# Mutations in a minibinder against a cupin type-2 domain-containing protein

Target sequence: MSKISLQAVKEFQTERFTKRILFQQNGGVTFALHFLPGQQLPVHKHPGSDVLVLIIDGEGTIILDGVEQKVQQEDVICCSGEDTFAFHNTGNREARLFVVLNKVPDESYARDI

Starting binder sequence: GMTEEEFLEESKEKFYDYIDKNYEKPSKLTINEVQNLFFTFLNKEGEKRGKPDLGFWIMLLFPELFDKVVKEIYEEAKKRR

In silico complex, binder last:
């Protein structure tokens, strides 16, 4: 049995957003992201994976394939890894995102370049 | 191939040339802007090696190393014009 509290991994830094891996198994990864107002995760993709995002708390703006959408606490976003994705904390409070990628390259992808 | 550390060091050196060429006042970049620009730069470098989103994976899997390199870039950029 494995359990991790989202509250226990919660960490914000004034300098930049943080990321915390929660689980990595069966070809997927689950992690938390923490954004102070104005911080953002730039546009990128996750080729070959489905992407699931839960807004744990706070609010902000996602940009999904170039289309902006406002998001808030308890919103769930699902998209293809072929879609481009970005997030910007456009609110005035802390924002936390819970992300699942169901198919990721193994660690060798980033260890033998 | 290169290790993640070697790739980050090579990319860091290329990134200095990139910001010198593309920004009038690199010393005014905030550390958050440096992080985001370097993240994007790493993804482009990864594409050249057939590894899409490599910057994302390095940031996720090696967060301390990524953060160290971002800080080094930020401190060096502050010495520019």
């Amino acid at each position: 049995m494995s359990k991790i509290s989202l509250q226990a991994v919660k960490e914000f830094q004034t300098e930049r957003f943080t990321k915390r891996i929660l689980f990595q198994q069966n070809g997927g990864v689950t992690f938390a992201l923490h954004f102070l107002p104005g911080q953002q995760l730039p546009v990128h993709k996750h080729p070959g994976s489905d992407v699931l995002v839960l807004i744990i708390d706070g609010e902000g703006t996602i940009i999904l394939d170039g289309v902006e959408q406002k998001v808030q606490q308890e919103d769930v976003i699902c998209c293809s890894g072929e879609d481009t994705f970005a997030f910007h904390n456009t609110g005035n409070r802390e924002a936390r995102l819970f992300v699942v990628l169901n198919k990721v390259p193994d660690e060798s992808y980033a260890r033998d370049i | 191939g290169m290790t993640e550390e070697e790739f980050l060091e090579e990319s860091k050196e290329k990134f200095y040339d990139y910001i010198d060429k593309n920004y009038e006042k690199p010393s005014k970049l905030t550390i958050n802007e440096v992080q985001n620009l370097f993240f994007t730069f790493l993804n482009k470098e990864g594409e050249k090696r057939g590894k899409p989103d490599l910057g994302f994976w390095i940031m996720l899997l090696f967060p301390e190393l990524f953060d160290k390199v971002v800080k080094e870039i930020y401190e060096e950029a502050k010495k520019r014009r």

All structures and binding effects were predicted from computer models of the interface, not measured.

## Helix 3 and the target's histidines

The first variant combined binder mutations I31K and F56H, and its modelled interaction was weaker than that of the starting design, the initial baseline. I31 had rested against target E15, while F56, in helix 3, lay among target F31, H44, H46 and L101. Histidine is smaller and more polar than phenylalanine and may have suited that site less well, but the variant could not be placed reliably.

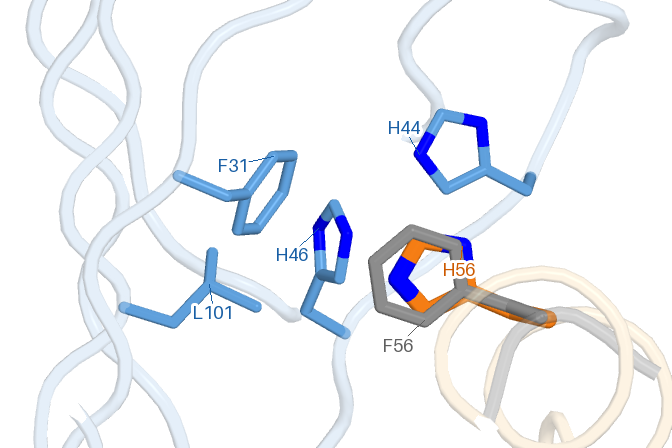
Binder mutation F56H beside target F31, H44, H46 and L101, with the old side chain gray, the new one orange and target residues blue. In every panel, a dashed line is a polar contact in that particular model; only those that persist from model to model count as bonds in the text.

Pairing F56Q with I58M, both in helix 3, also weakened the modelled interaction. Glutamine removed the aromatic ring, whereas I58 had only grazed target A110 and I113. Position 56 was thus the likelier cause, although the new contacts were uncertain.

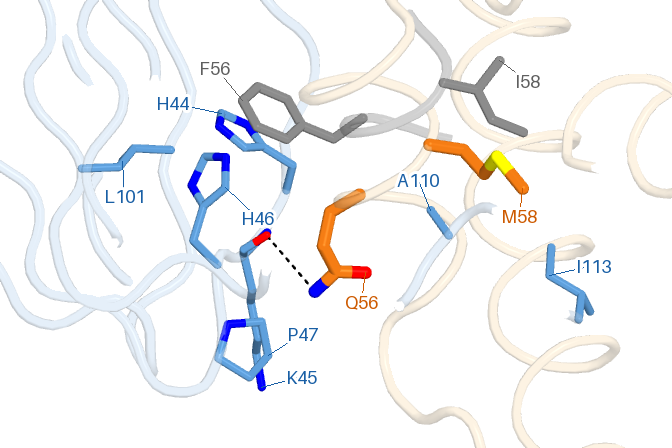
Binder mutations F56Q and I58M near target H44, H46, L101, A110 and I113.

With F56A and D67E, the predicted interaction again became weaker. Alanine offered little packing surface, and glutamate lengthened a helix 4 side chain that had formed salt bridges with target R16 and K19. No dependable structure emerged to show what either change did.

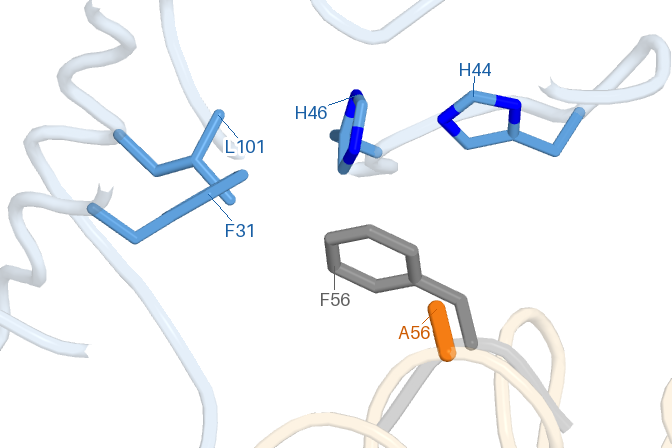
Binder mutation F56A, overlaid on the baseline pose, with target F31, H44, H46 and L101.

G1S and L61R together gave a weaker modelled interaction. The backbone of the N-terminal G1 had hydrogen-bonded to target D112, and L61, in helix 3, had lightly touched target Q24, E107 and A110. The variant's position was uncertain, and these contacts did not explain the loss.

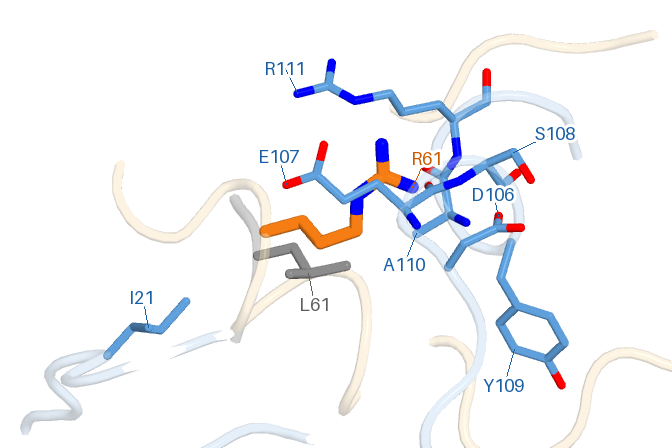
Binder mutation L61R, overlaid on the baseline pose, near target I21 and D106 through R111.

## Target R16 and the C-terminal tail

Q35N in helix 2 and F62Q in the loop after helix 3 strengthened the modelled interaction, and both entered the baseline. Q35 had contacted target R16 and F17; the shorter asparagine kept only R16. F62 had lain against target A110 and R111, whereas glutamine merely brushed R111. Elsewhere, binder M59 reached target L41 and binder D67 gained a backbone hydrogen bond with target R16, while binder L60 left target I21. Since both mutated residues lost contacts, the benefit may have come from the surrounding adjustments.

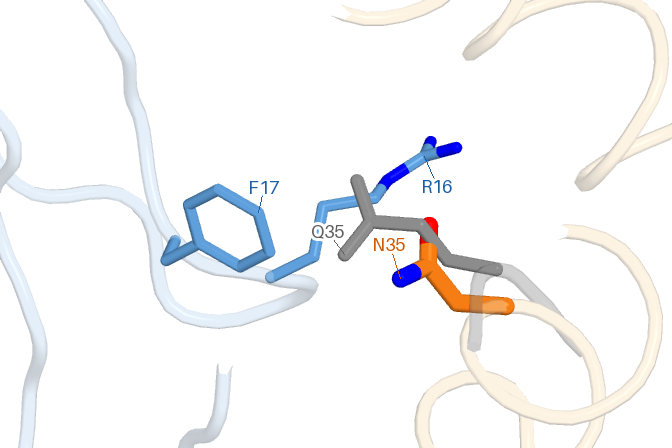
Binder mutation Q35N beside target R16 and F17.

Adding E4K in helix 1 and D53P in the loop before helix 3 made the predicted interaction stronger still, and both were carried forward. Position 4 exchanged contact with target R111 for packing and a backbone-to-backbone hydrogen bond with target A110. Position 53 gave up its hydrogen bond and packing with target K45 and settled against target P47. Binder K51 also switched its hydrogen bonding from the backbone of target Y109 and D112 to that of R111. Proline may have stiffened the loop, although neither mutation was tested alone.

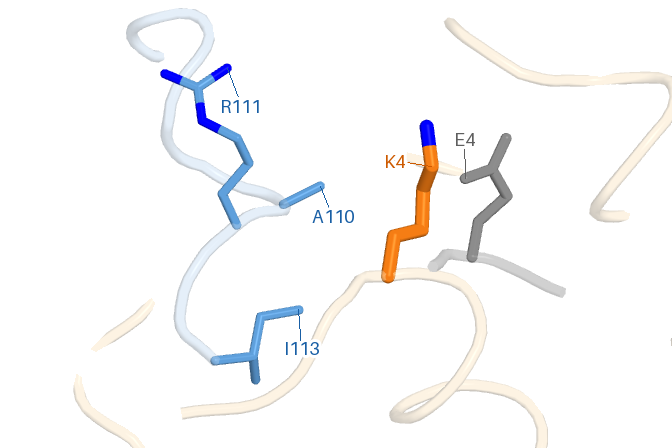
Binder mutation E4K near target A110, R111 and I113.

## The contact faces of helices 2 and 3

The variant carrying N43D and F56A had a much weaker modelled interaction than this baseline. Position 43, in helix 2, scarcely reached the target before or after. Alanine at 56 retained target H44 but lost F31, H46 and L101, and binder F39 separated from target L41. The space vacated by the ring was a plausible cause, though the added charge could have contributed.

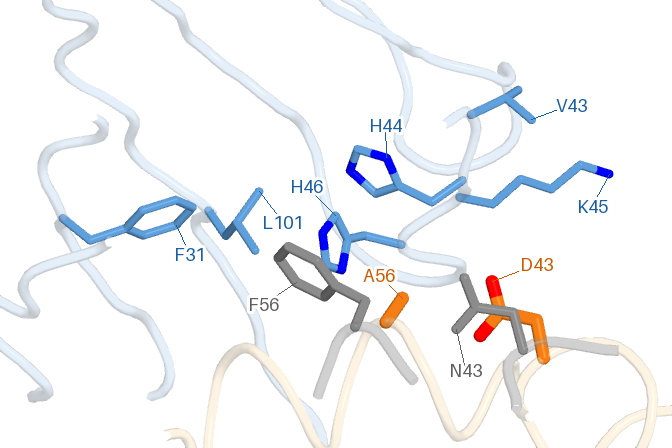
Binder mutations F56A and N43D with target F31, V43, H44, H46 and L101.

K51L and M59W weakened the predicted interaction. In the loop before helix 3, leucine preserved packing with target I113 but could not replace lysine's hydrogen bond to the target R111 backbone. Tryptophan at 59 kept target F17 and K19, reached L33 and L41, and added a backbone hydrogen bond to K19. However, binder G1 and M2 lost their hydrogen bonds with target D112, so losses along the target's tail may have outweighed the extra packing.

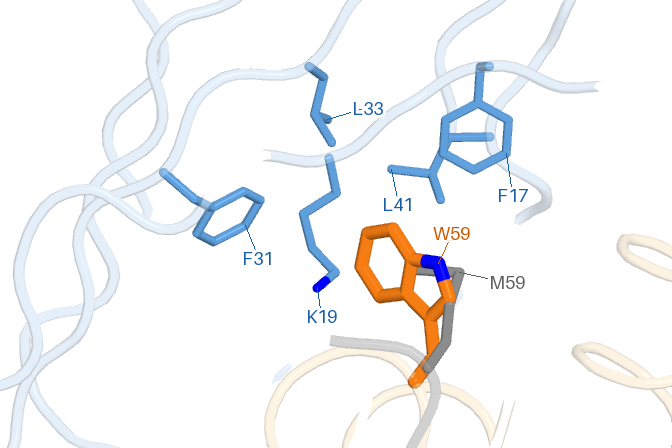
Binder mutation M59W among target F17, K19, F31, L33 and L41.

After F7M and N35E, the modelled interaction was far weaker. F7, in helix 1, had contacted target I113, and N35 had contacted target R16. An acid near arginine might seem favorable, but the variant had no reliable bound arrangement, and the cause remained unresolved.

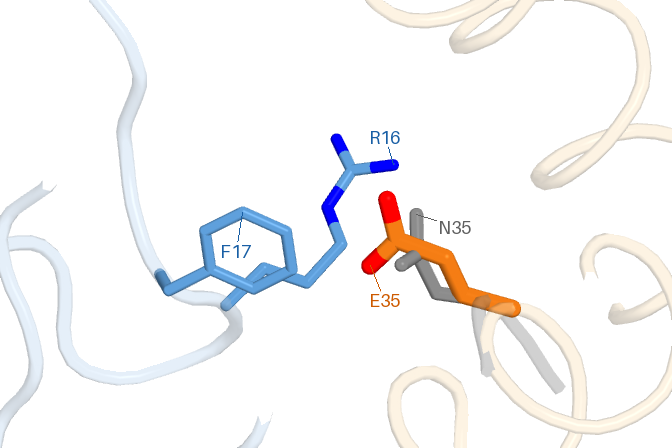
Binder mutation N35E beside target R16 and F17.

I31V and W57Y produced a stronger modelled interaction and joined the baseline. Valine, in helix 2, kept target E15 and released R16, while neighboring binder N32 gained a backbone-to-backbone hydrogen bond with target E15. Tyrosine, in helix 3, retained target V104 and P105 but not L101 or Y109. Binder K51 moved its hydrogen bond from target R111 back to D112. The smaller side chains may have let the helices seat more comfortably.

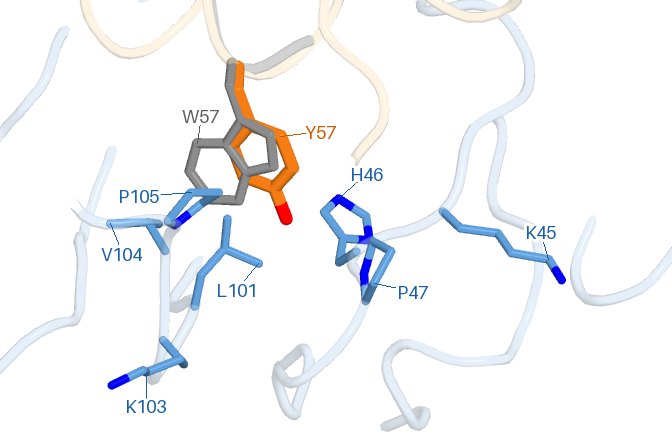
Binder mutation W57Y near target H46, P47, L101, V104 and P105.

Combining F56A with L61Q greatly weakened the predicted interaction. In the baseline, F56 met target H44, H46 and L101, and L61 met target Y109. Both mutations stripped hydrophobic surface from helix 3, which may explain why the variant found no well-defined position.

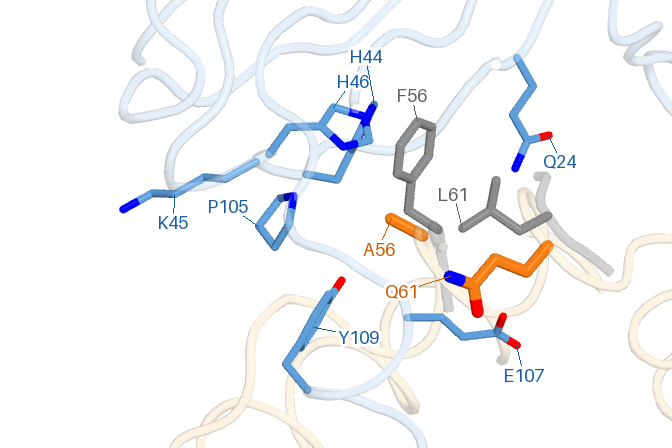
Binder mutations F56A and L61Q near target Q24, H44, H46 and Y109.

P53N with Y57M likewise left the modelled interaction much weaker. Asparagine replaced proline's packing against target K45 and P47 with hydrogen bonds to target H46 and the K45 backbone. Methionine kept target V104 and P105 and added Y109. Meanwhile, binder F39, R49 and P52 lost packing with target L41, I113 and P105, respectively. Exchanging rigid rings for flexible side chains may have cost more than the new hydrogen bonds supplied.

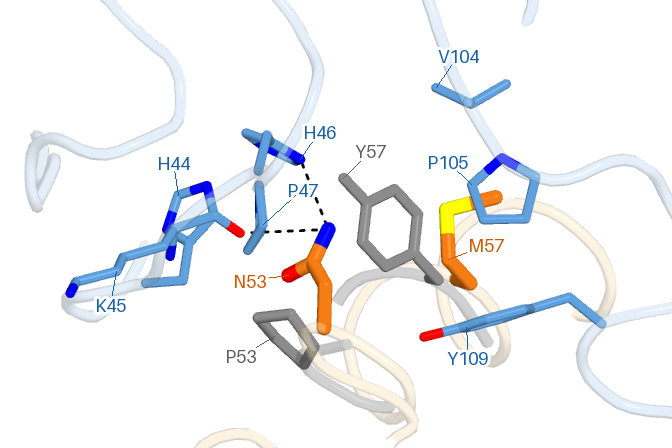
Binder mutations Y57M and P53N with target K45, H46, P47, V104, P105 and Y109.

M59N alone left the modelled interaction essentially unchanged and was not retained. Asparagine kept contact with target K19 but lost F17, while binder Y57 gained target Y109. Methionine's contact with target F17 therefore appeared dispensable or readily offset.

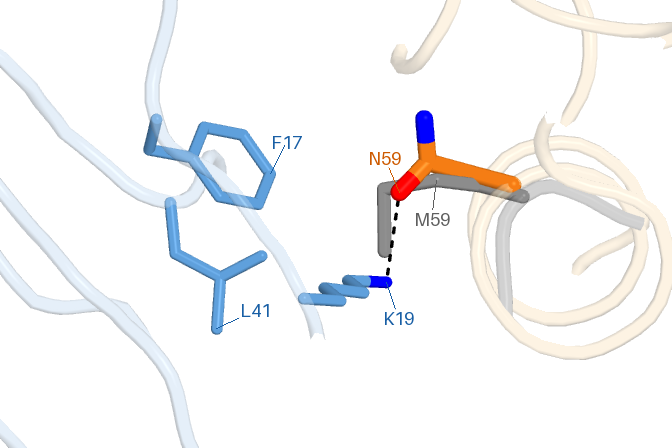
Binder mutation M59N beside target F17, K19 and L41.

With M2D and F56N, the predicted interaction became far weaker. M2 had held the target's last residue, I113, through packing and a backbone hydrogen bond, and F56 had lain against target H44, H46 and L101. Polar replacements probably suited these packing roles poorly, although the resulting structure was too uncertain to confirm this.

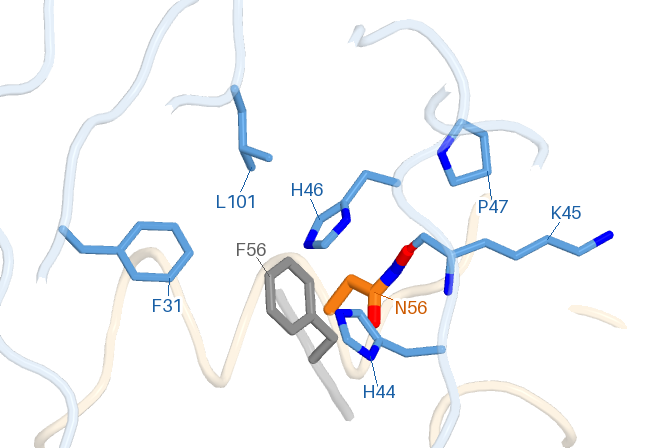
Binder mutation F56N near target F31, H44, H46 and L101.

## Helix 4 and the end of helix 3

The single mutation K71D strengthened the modelled interaction and was adopted into the baseline. Lysine at this helix 4 position had made no consistent target contact, whereas aspartate formed a salt bridge with target R16. Binder P63 also gained packing against target K19. The charge reversal probably complemented this basic patch, which binder D67 already engaged.

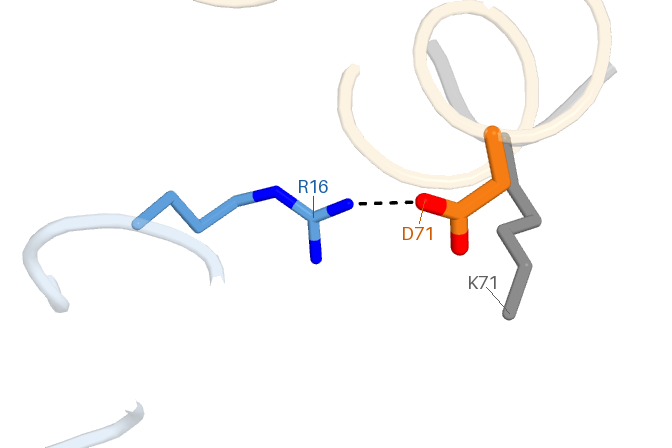
Binder mutation K71D beside target R16.

Binder mutations K21E and L61Y made the predicted interaction weaker. Position 21, in helix 1, had no persistent target contact in either form. L61 had skimmed target I21, Q24 and V29, while tyrosine pressed against I21, Q24 and Y109. Binder F56 and L60 gained packing too, although binder P63 lost target K19. The contacts did not readily account for the outcome.

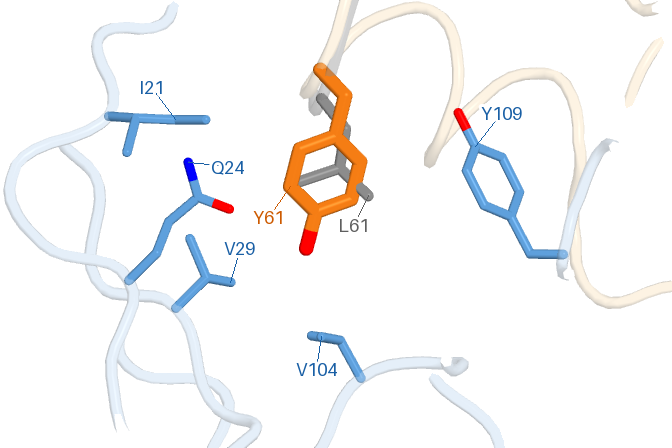
Binder mutation L61Y among target I21, Q24, V29, V104 and Y109.

## The complete interface

The best design was the baseline reached with K71D, which also carried E4K, I31V, Q35N, D53P, W57Y and F62Q. Its interface was confidently predicted, and its modelled interaction was far stronger than that of the starting design.

Final binder sequence: GMTKEEFLEESKEKFYDYIDKNYEKPSKLTVNEVNNLFFTFLNKEGEKRGKPPLGFYIMLLQPELFDKVVDEIYEEAKKRR

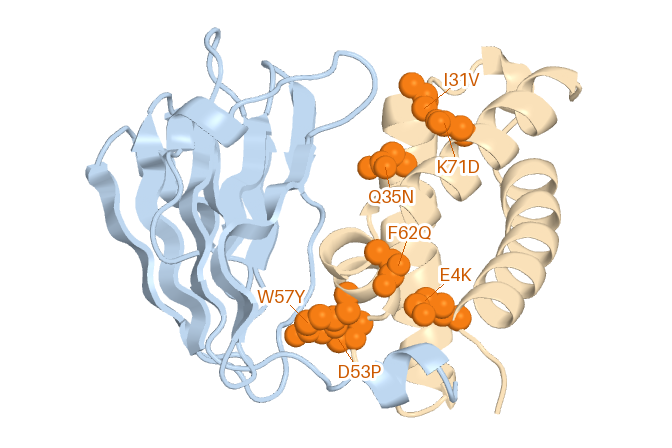
The final complex, with the target pale blue, the binder pale orange and side chains that differ from the start shown as orange spheres.

The predictions favored phenylalanine at binder position 56, against target H44, H46 and L101. Every variant replacing it had a weaker predicted interaction, though each carried a second mutation. Nearby, binder F39 covered target L41, P42 and H44, and binder L60 met target F31. The favored combinations included a rigid proline at 53 against target P47, tyrosine at 57 against target V104 and P105, and compact valine and asparagine at 31 and 35 beside target E15 and R16.

Around this center, the models favored acidic residues at binder positions 67 and 71, facing the target's R16 and K19 patch; K71D was the only gain traced to a single mutation. At the target's tail, the hydrophobic binder residues M2, F7 and L54 gathered around I113, while binder G1, M2, K4 and K51 supplied hydrogen bonds.

The predictions disfavored small or polar residues at binder position 56 and, on evidence from paired mutations, replacing M2, F7, K51 or L61 or making 53 and 57 flexible together. Extra bulk at 59 or 61 added contacts without yielding a stronger modelled interaction in the variants tested.